# Side-chain edits in a minibinder designed against a Stenotrophomonas single-stranded DNA-binding protein

The target was a single-stranded DNA-binding protein from Stenotrophomonas.

Target sequence: MKIQILSDKVLTKSIPARGERAAMQFNEQVAAILDNDGGFPKPFKISLEAGEHPYRPGMYTFDPASFVTDEYERLKIGRGIKLIAIDEKVPPPVKAS

Starting binder: GMSPEEELEELFMDMMEVFPSEQELDQPRDLLVKIARSVGKKKAKRVLRRVIKKAPKKFRRVLRRILRRLEQ

Modelled complex:
Amino acid sequence: MKIQILSDKVLTKSIPARGERAAMQFNEQVAAILDNDGGFPKPFKISLEAGEHPYRPGMYTFDPASFVTDEYERLKIGRGIKLIAIDEKVPPPVKAS
Amino acid sequence: GMSPEEELEELFMDMMEVFPSEQELDQPRDLLVKIARSVGKKKAKRVLRRVIKKAPKKFRRVLRRILRRLEQ
Repeated sequence: MKIQILSDKVLTKSIPARGERAAMQFNEQVAAILDNDGGFPKPFKISLEAGEHPYRPGMYTFDPASFVTDEYERLKIGRGIKLIAIDEKVPPPVKAS
Repeated sequence: GMSPEEELEELFMDMMEVFPSEQELDQPRDLLVKIARSVGKKKAKRVLRRVIKKAPKKFRRVLRRILRRLEQ
């Protein structure tokens, strides 16, 4: 399964300060799941932790650390989605050289 | 002002407005548990039960998950 990051833009959601609770910010980045069959990319959002840098534009796969087992030995997403960059190149041009 | 319980309750209400789906609200789950624990276990559980009762149905699963984490 391939994941595409098109932009390093960070989307920020803000919670206002209330009483003694300080304002908070939550950062997200848009990603897309690519289908090998050429289907339309499926967008999704990745939460970025405080101080975490956004993923650079490029191609990725899911980091296995994204997955944990539950108490019934079933696979689930753990604390959040993490990505590992892959060296994905565009298809070579057909005899363009 | 606001009591710690009122601050925590408004936090959850603000979070549901800013994170408008179950999947989105689940992403900061661990942070919300941490903040809730800082208010005190009994107070936090009381707030969570009130929030679950008022919340749209789509958030109840994630809110109950947070409540269960407070009991650990």

All structures and effects on binding described here were computed rather than measured, and could be mistaken.

## 1. Pro20Glu

Pro20Glu was predicted to be an improvement on the starting binder and became the reference, the best design so far. Proline, in the loop after the binder's first helix, had made no lasting contact. Glutamate formed a salt bridge with target Lys45, while binder Gln23 gained a hydrogen bond to that lysine's backbone. Both probably helped anchor the loop and the start of the second helix.

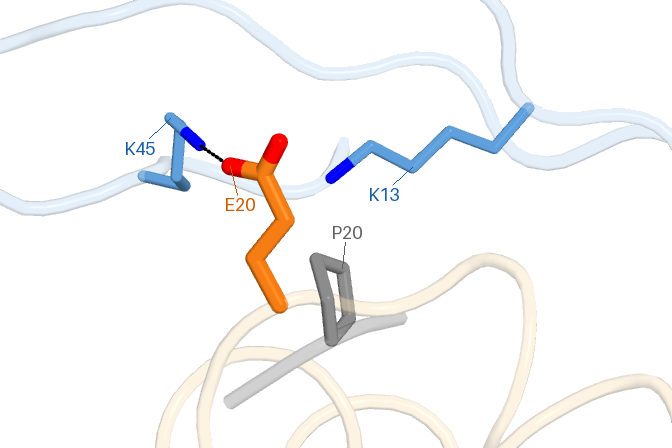
Pro20Glu near target Lys13 and Lys45, with the old binder laid onto the new pose and the old side chain in gray, the new in orange and target residues in blue. The close-ups each come from a single predicted structure, whose polar contacts are dashed; some don't hold up in repeat predictions, and the text doesn't count them.

## 2. Leu31Met

With Leu31Met applied, binding was expected to stay flat, and the reference was unchanged. Leucine in the second helix rested against target Phe26, and the more flexible methionine also reached target Met24. Either hydrophobic side chain appeared to suit this surface.

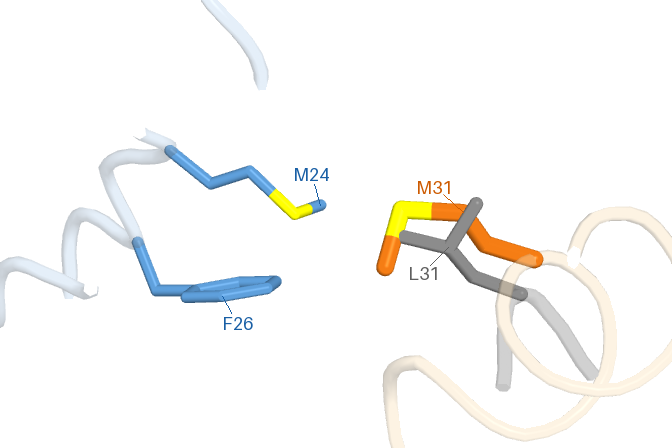
Leu31Met with target Met24 and Phe26.

## 3. Phe19Tyr

For Phe19Tyr, predicted binding deteriorated sharply against the reference, and the edit was discarded. The binder's loop phenylalanine had lain against target Lys13, Phe26 and Glu28. The tyrosine variant could not be placed reliably, so the cause remained uncertain, although the site may have lacked room for a hydroxyl group.

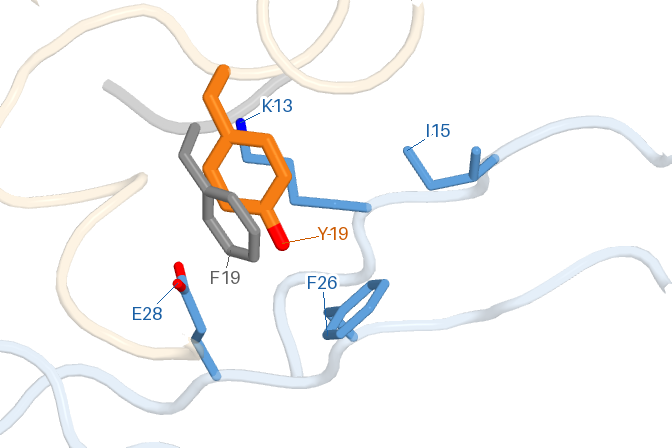
Phe19Tyr with target Lys13, Ile15, Phe26 and Glu28.

## 4. Val33Ile

Val33Ile was likely a wash for predicted binding and was not kept. Neither side chain at this second-helix position maintained contact with the target, leaving the extra carbon little to contribute.

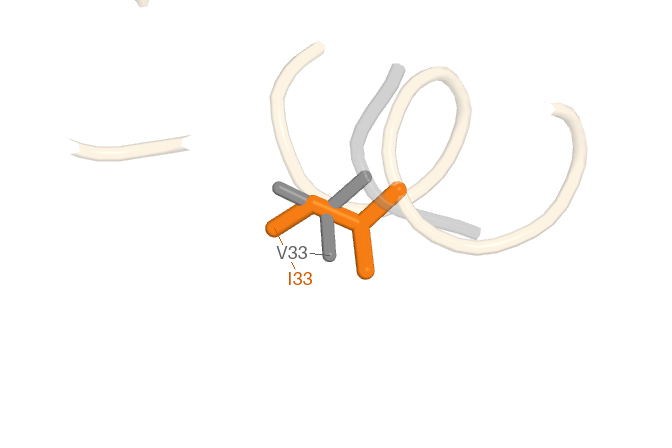
Val33Ile, with no target residue close enough to be drawn.

## 5. Met2His, Gln23Leu and Pro28Phe

When Met2His, Gln23Leu and Pro28Phe were applied together, modelled binding fell steeply, and all were discarded. Near the binder's N terminus, histidine lost methionine's contacts with target Arg18 and Gly19. In the second helix, Leu23 exchanged the hydrogen bond to the target's Lys45 backbone for nonpolar contacts with target Phe44, Ile77 and Ile81. Binder Phe28 touched target Phe26 and Ser47, while binder Leu31 lost its hold on Phe26. The added hydrophobic contact apparently did not offset the losses, though no single edit could be blamed.

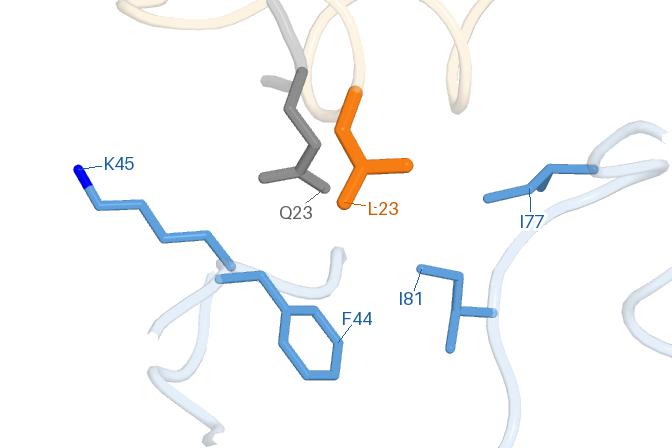
Gln23Leu with target Phe44, Lys45, Ile77 and Ile81.

## 6. Pro28Gln

For Pro28Gln, predicted binding improved, and this design became the reference. Glutamine preserved proline's contact with target Phe26 and added a hydrogen bond to target Ser47. Its methylene groups and amide tip seemed well matched to an aromatic ring beside a hydroxyl, and replacing proline may also have favored the binder's second helix.

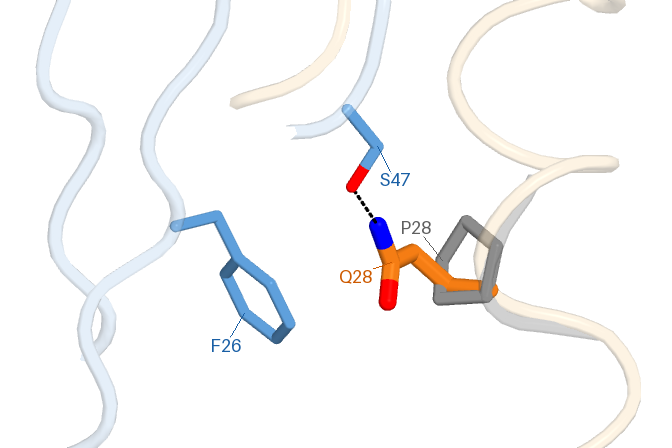
Pro28Gln with target Phe26 and Ser47.

## 7. Asp26Glu

Asp26Glu was predicted to make little difference and was left out. Lengthening this second-helix side chain preserved its charge, and neither acid engaged the target consistently.

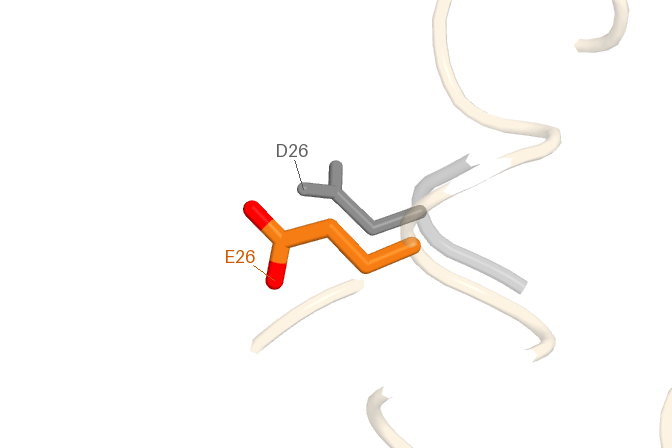
Asp26Glu, with no target residue near enough to be shown.

## 8. Arg29Gly, Val33Ile and Arg69Asp

With Arg29Gly, Val33Ile and Arg69Asp applied, binding was expected to rise, and all three entered the reference. Binder Arg29 in the second helix and Arg69 in the fourth had both sat near the like-charged target Lys76. Afterward, Gly29 and Ile33 only grazed target Arg79, but Asp69 formed a salt bridge with it, as did the binder's unedited Asp26 and Asp30.

Removing positive charge plausibly let this basic target loop settle against the binder's acids. Val33Ile had been neutral alone, which pointed toward the arginine replacements without separating their contributions.

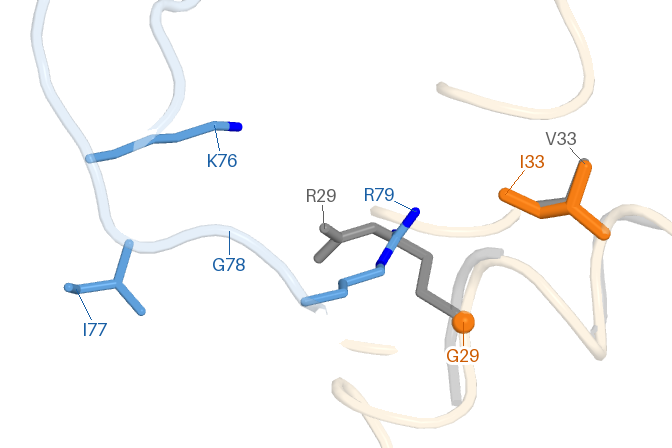
Arg29Gly and Val33Ile with target Lys76, Ile77, Gly78 and Arg79.

## 9. Asp14Met, Gly29Glu and Asp69Trp

For Asp14Met, Gly29Glu and Asp69Trp together, computed binding dropped far below the reference, and none was retained. Asp14, in the binder's first helix, had formed salt bridges with target Arg18 and Arg21, whereas methionine only lay against target Ile15 and Pro16. Binder Glu29 found no stable partner, and Trp69 gave up the bridge to target Arg79. Lost charge pairing at both sites was a plausible cause, but the effects could not be separated.

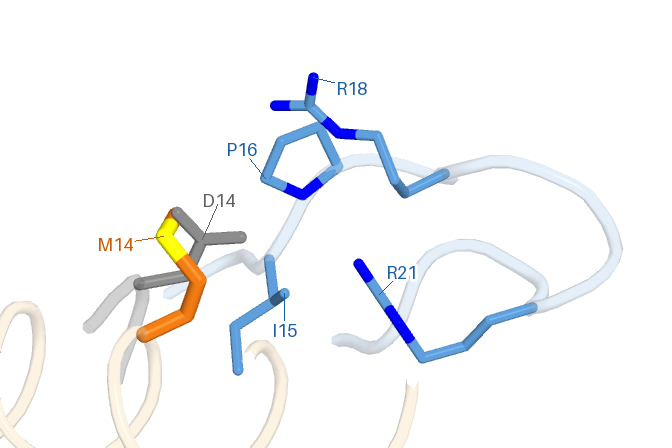
Asp14Met with target Ile15, Pro16, Arg18 and Arg21.

## 10. Asp14Trp

Asp14Trp was predicted to be a major setback and was rejected. Like methionine, tryptophan contacted target Ile15 and Pro16 but could not pair with the arginines. As in the preceding round, binder Met2 and Glu7 lost contacts with the target loop at Gly19 and Glu20. This isolated edit suggested that the small acid held that arginine-bearing loop in a way that hydrophobic bulk could not.

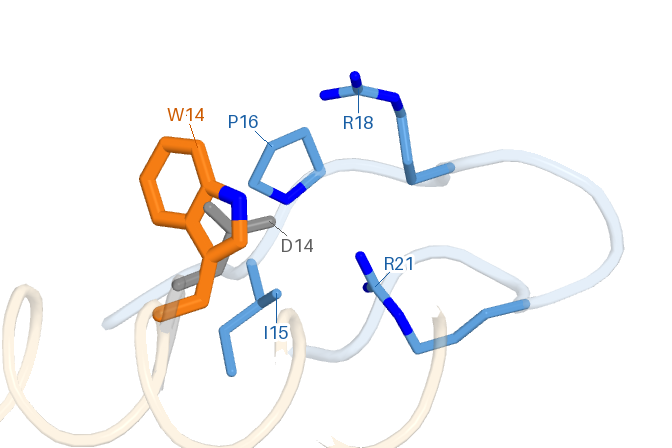
Asp14Trp with target Ile15, Pro16, Arg18 and Arg21.

## 11. Leu31Met

When Leu31Met was applied to the current reference, modelled binding again stayed level, and leucine was retained. By now the binder's leucine already touched both target Met24 and Phe26, and methionine simply reproduced those contacts.

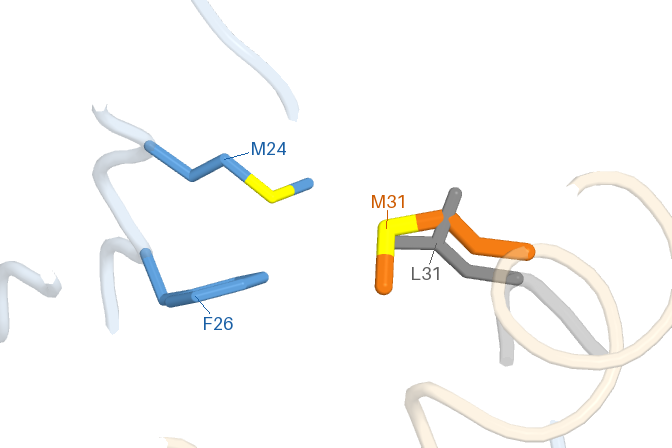
Leu31Met beside target Met24 and Phe26.

## 12. Arg65Leu

For Arg65Leu, predicted binding held steady, and the reference stood. Both side chains at this fourth-helix position only brushed target Arg79. The arginine was perhaps too peripheral for the removal of its charge to matter.

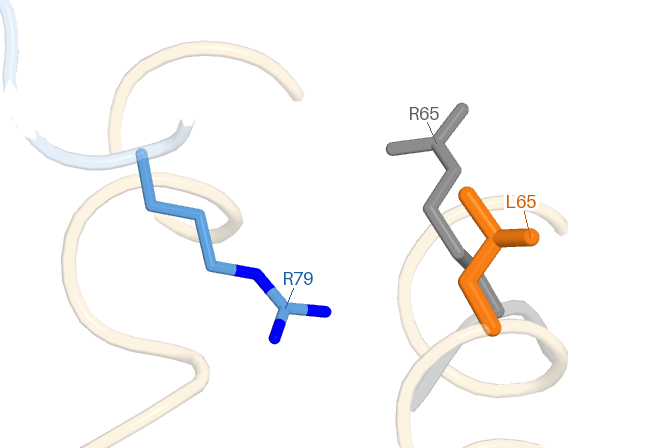
Arg65Leu with target Arg79.

## 13. Gln28Arg, Ile33Val and Asp69Arg

Gln28Arg, Ile33Val and Asp69Arg were together predicted to be a setback and were not adopted. Binder Arg28 still touched target Phe26 and Ser47, but its hydrogen bond went to the backbone of target Asn27 instead of Ser47. Val33 lost isoleucine's faint contact with target Arg79, and Arg69 merely skimmed target Glu71. Neither position 69 nor binder Asp26 now bridged to Arg79. This fitted a preference for negative charge there, although the reversal was not tested alone.

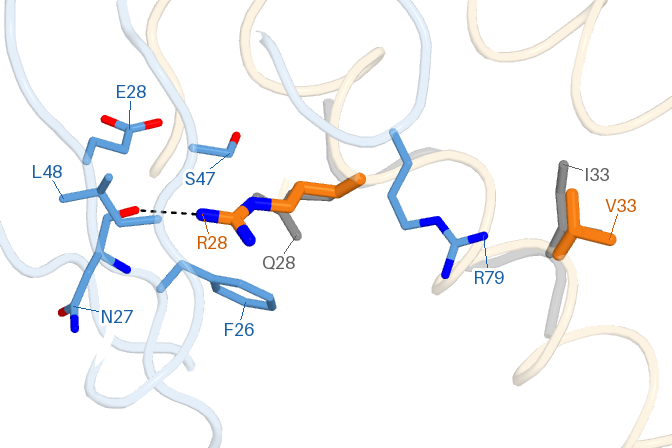
Gln28Arg and Ile33Val with target Phe26, Asn27, Glu28, Ser47, Leu48 and Arg79.

## 14. Gln23Tyr

With Gln23Tyr applied, binding was expected to fall substantially, so glutamine stayed. Tyrosine kept the hydrogen bond to the target's Lys45 backbone, but binder Gln27 lost its own bond to that backbone and its contact with target Ile46. Binder Glu24 also lost contact with target Glu28. The ring probably disturbed how the second helix met the target strand.

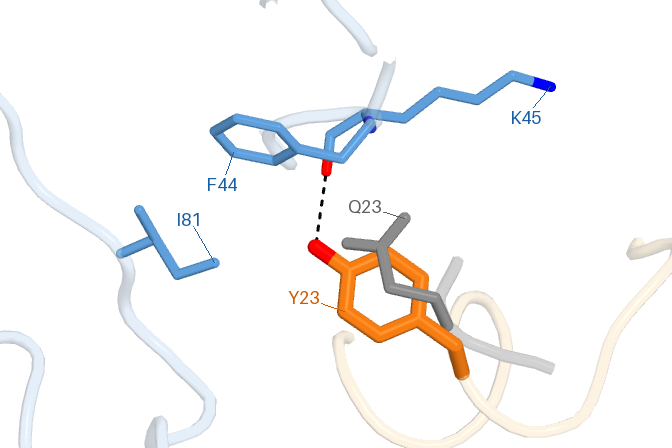
Gln23Tyr with target Phe44, Lys45 and Ile81.

## 15. Glu10Asp

For Glu10Asp, computed binding remained close to the reference, and the edit was set aside. Both acids lay against target Arg18 from the binder's first helix, suggesting that side-chain length mattered little here.

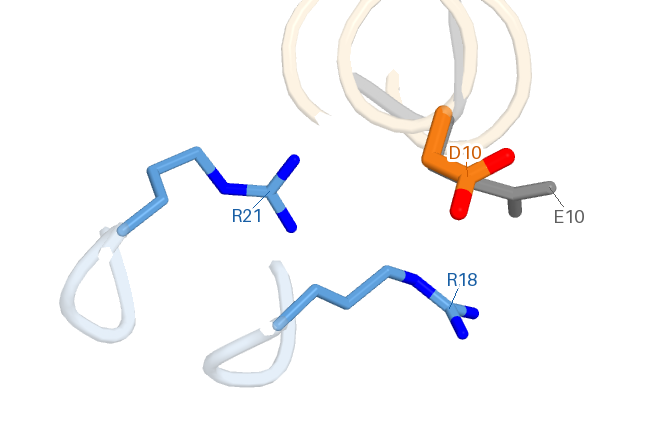
Glu10Asp with target Arg18 and Arg21.

## 16. Leu11Thr

Leu11Thr was likely neutral for predicted binding and was not carried forward. Threonine preserved this first-helix position's contact with target Arg21 and added a hydrogen bond to it. Neighboring contacts were both gained and lost, and may have balanced out.

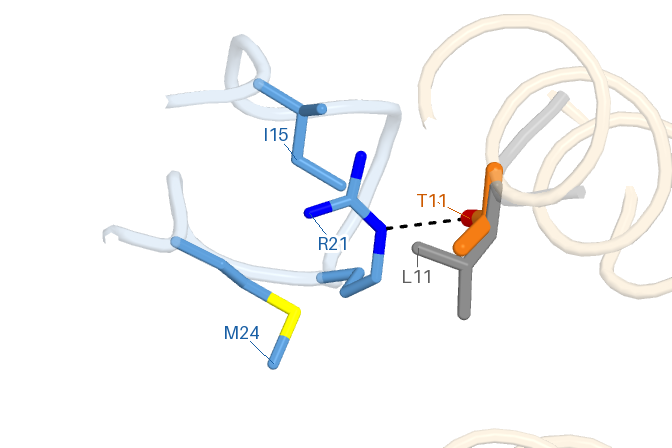
Leu11Thr with target Ile15, Arg21 and Met24.

## 17. Asp30Thr

When Asp30Thr was applied, modelled binding stayed flat, and aspartate was kept. This second-helix edit reduced a salt bridge with target Arg79 to a glancing contact. The nearby binder Asp26 and Asp69 may have made that bridge dispensable.

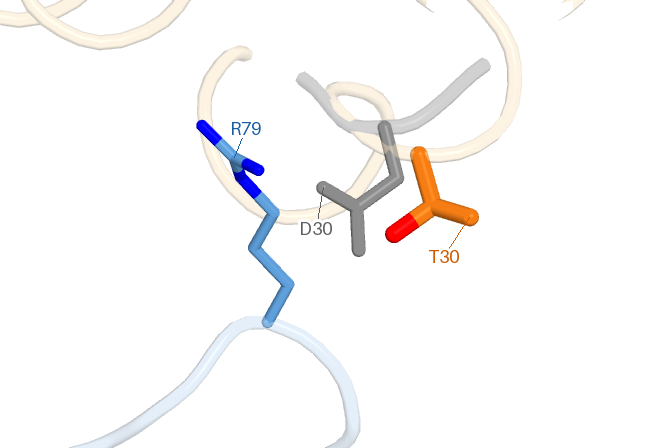
Asp30Thr with target Arg79.

## What the predictions favored

The best design came from round 8 and carried Pro20Glu, Pro28Gln, Arg29Gly, Val33Ile and Arg69Asp. Its interface was modelled with confidence, and its predicted binding was far better than that of the starting binder.

Final binder: GMSPEEELEELFMDMMEVFESEQELDQQGDLLIKIARSVGKKKAKRVLRRVIKKAPKKFRRVLRRILRDLEQ

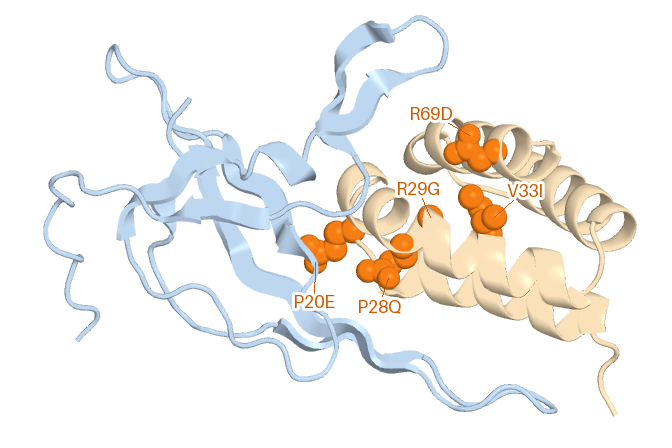
The whole final complex, with the target in pale blue, the binder in pale orange and the side chains that differ from the start as orange spheres.

The predictions favored acids facing the target's basic residues: binder Asp14 at Arg18 and Arg21, Glu20 at Lys45, and the group of Asp26, Asp30 and Asp69 at Arg79, within which Asp30 was replaceable. Binder Glu24 also paired with target Lys13 and Lys45, but was never varied.

Between these charged sites, binder Met15, Val18, Phe19 and Leu31 covered the target's nonpolar strand surface of Ile15, Met24 and Phe26. Position 31 accepted leucine or methionine, whereas position 19 favored phenylalanine over tyrosine. Binder Gln23, Gln27 and Gln28 supplied hydrogen bonds to the target's Lys45 backbone and Ser47.

The predictions argued against large hydrophobic side chains at binder positions 14 and 23 and, less directly, against arginine at binder positions 29 and 69, which faced the target's basic loop around Lys76 and Arg79. Extra contacts alone did not ensure better predicted binding, which rose when complementary charges or hydrogen bonds were added with the surrounding fit largely preserved.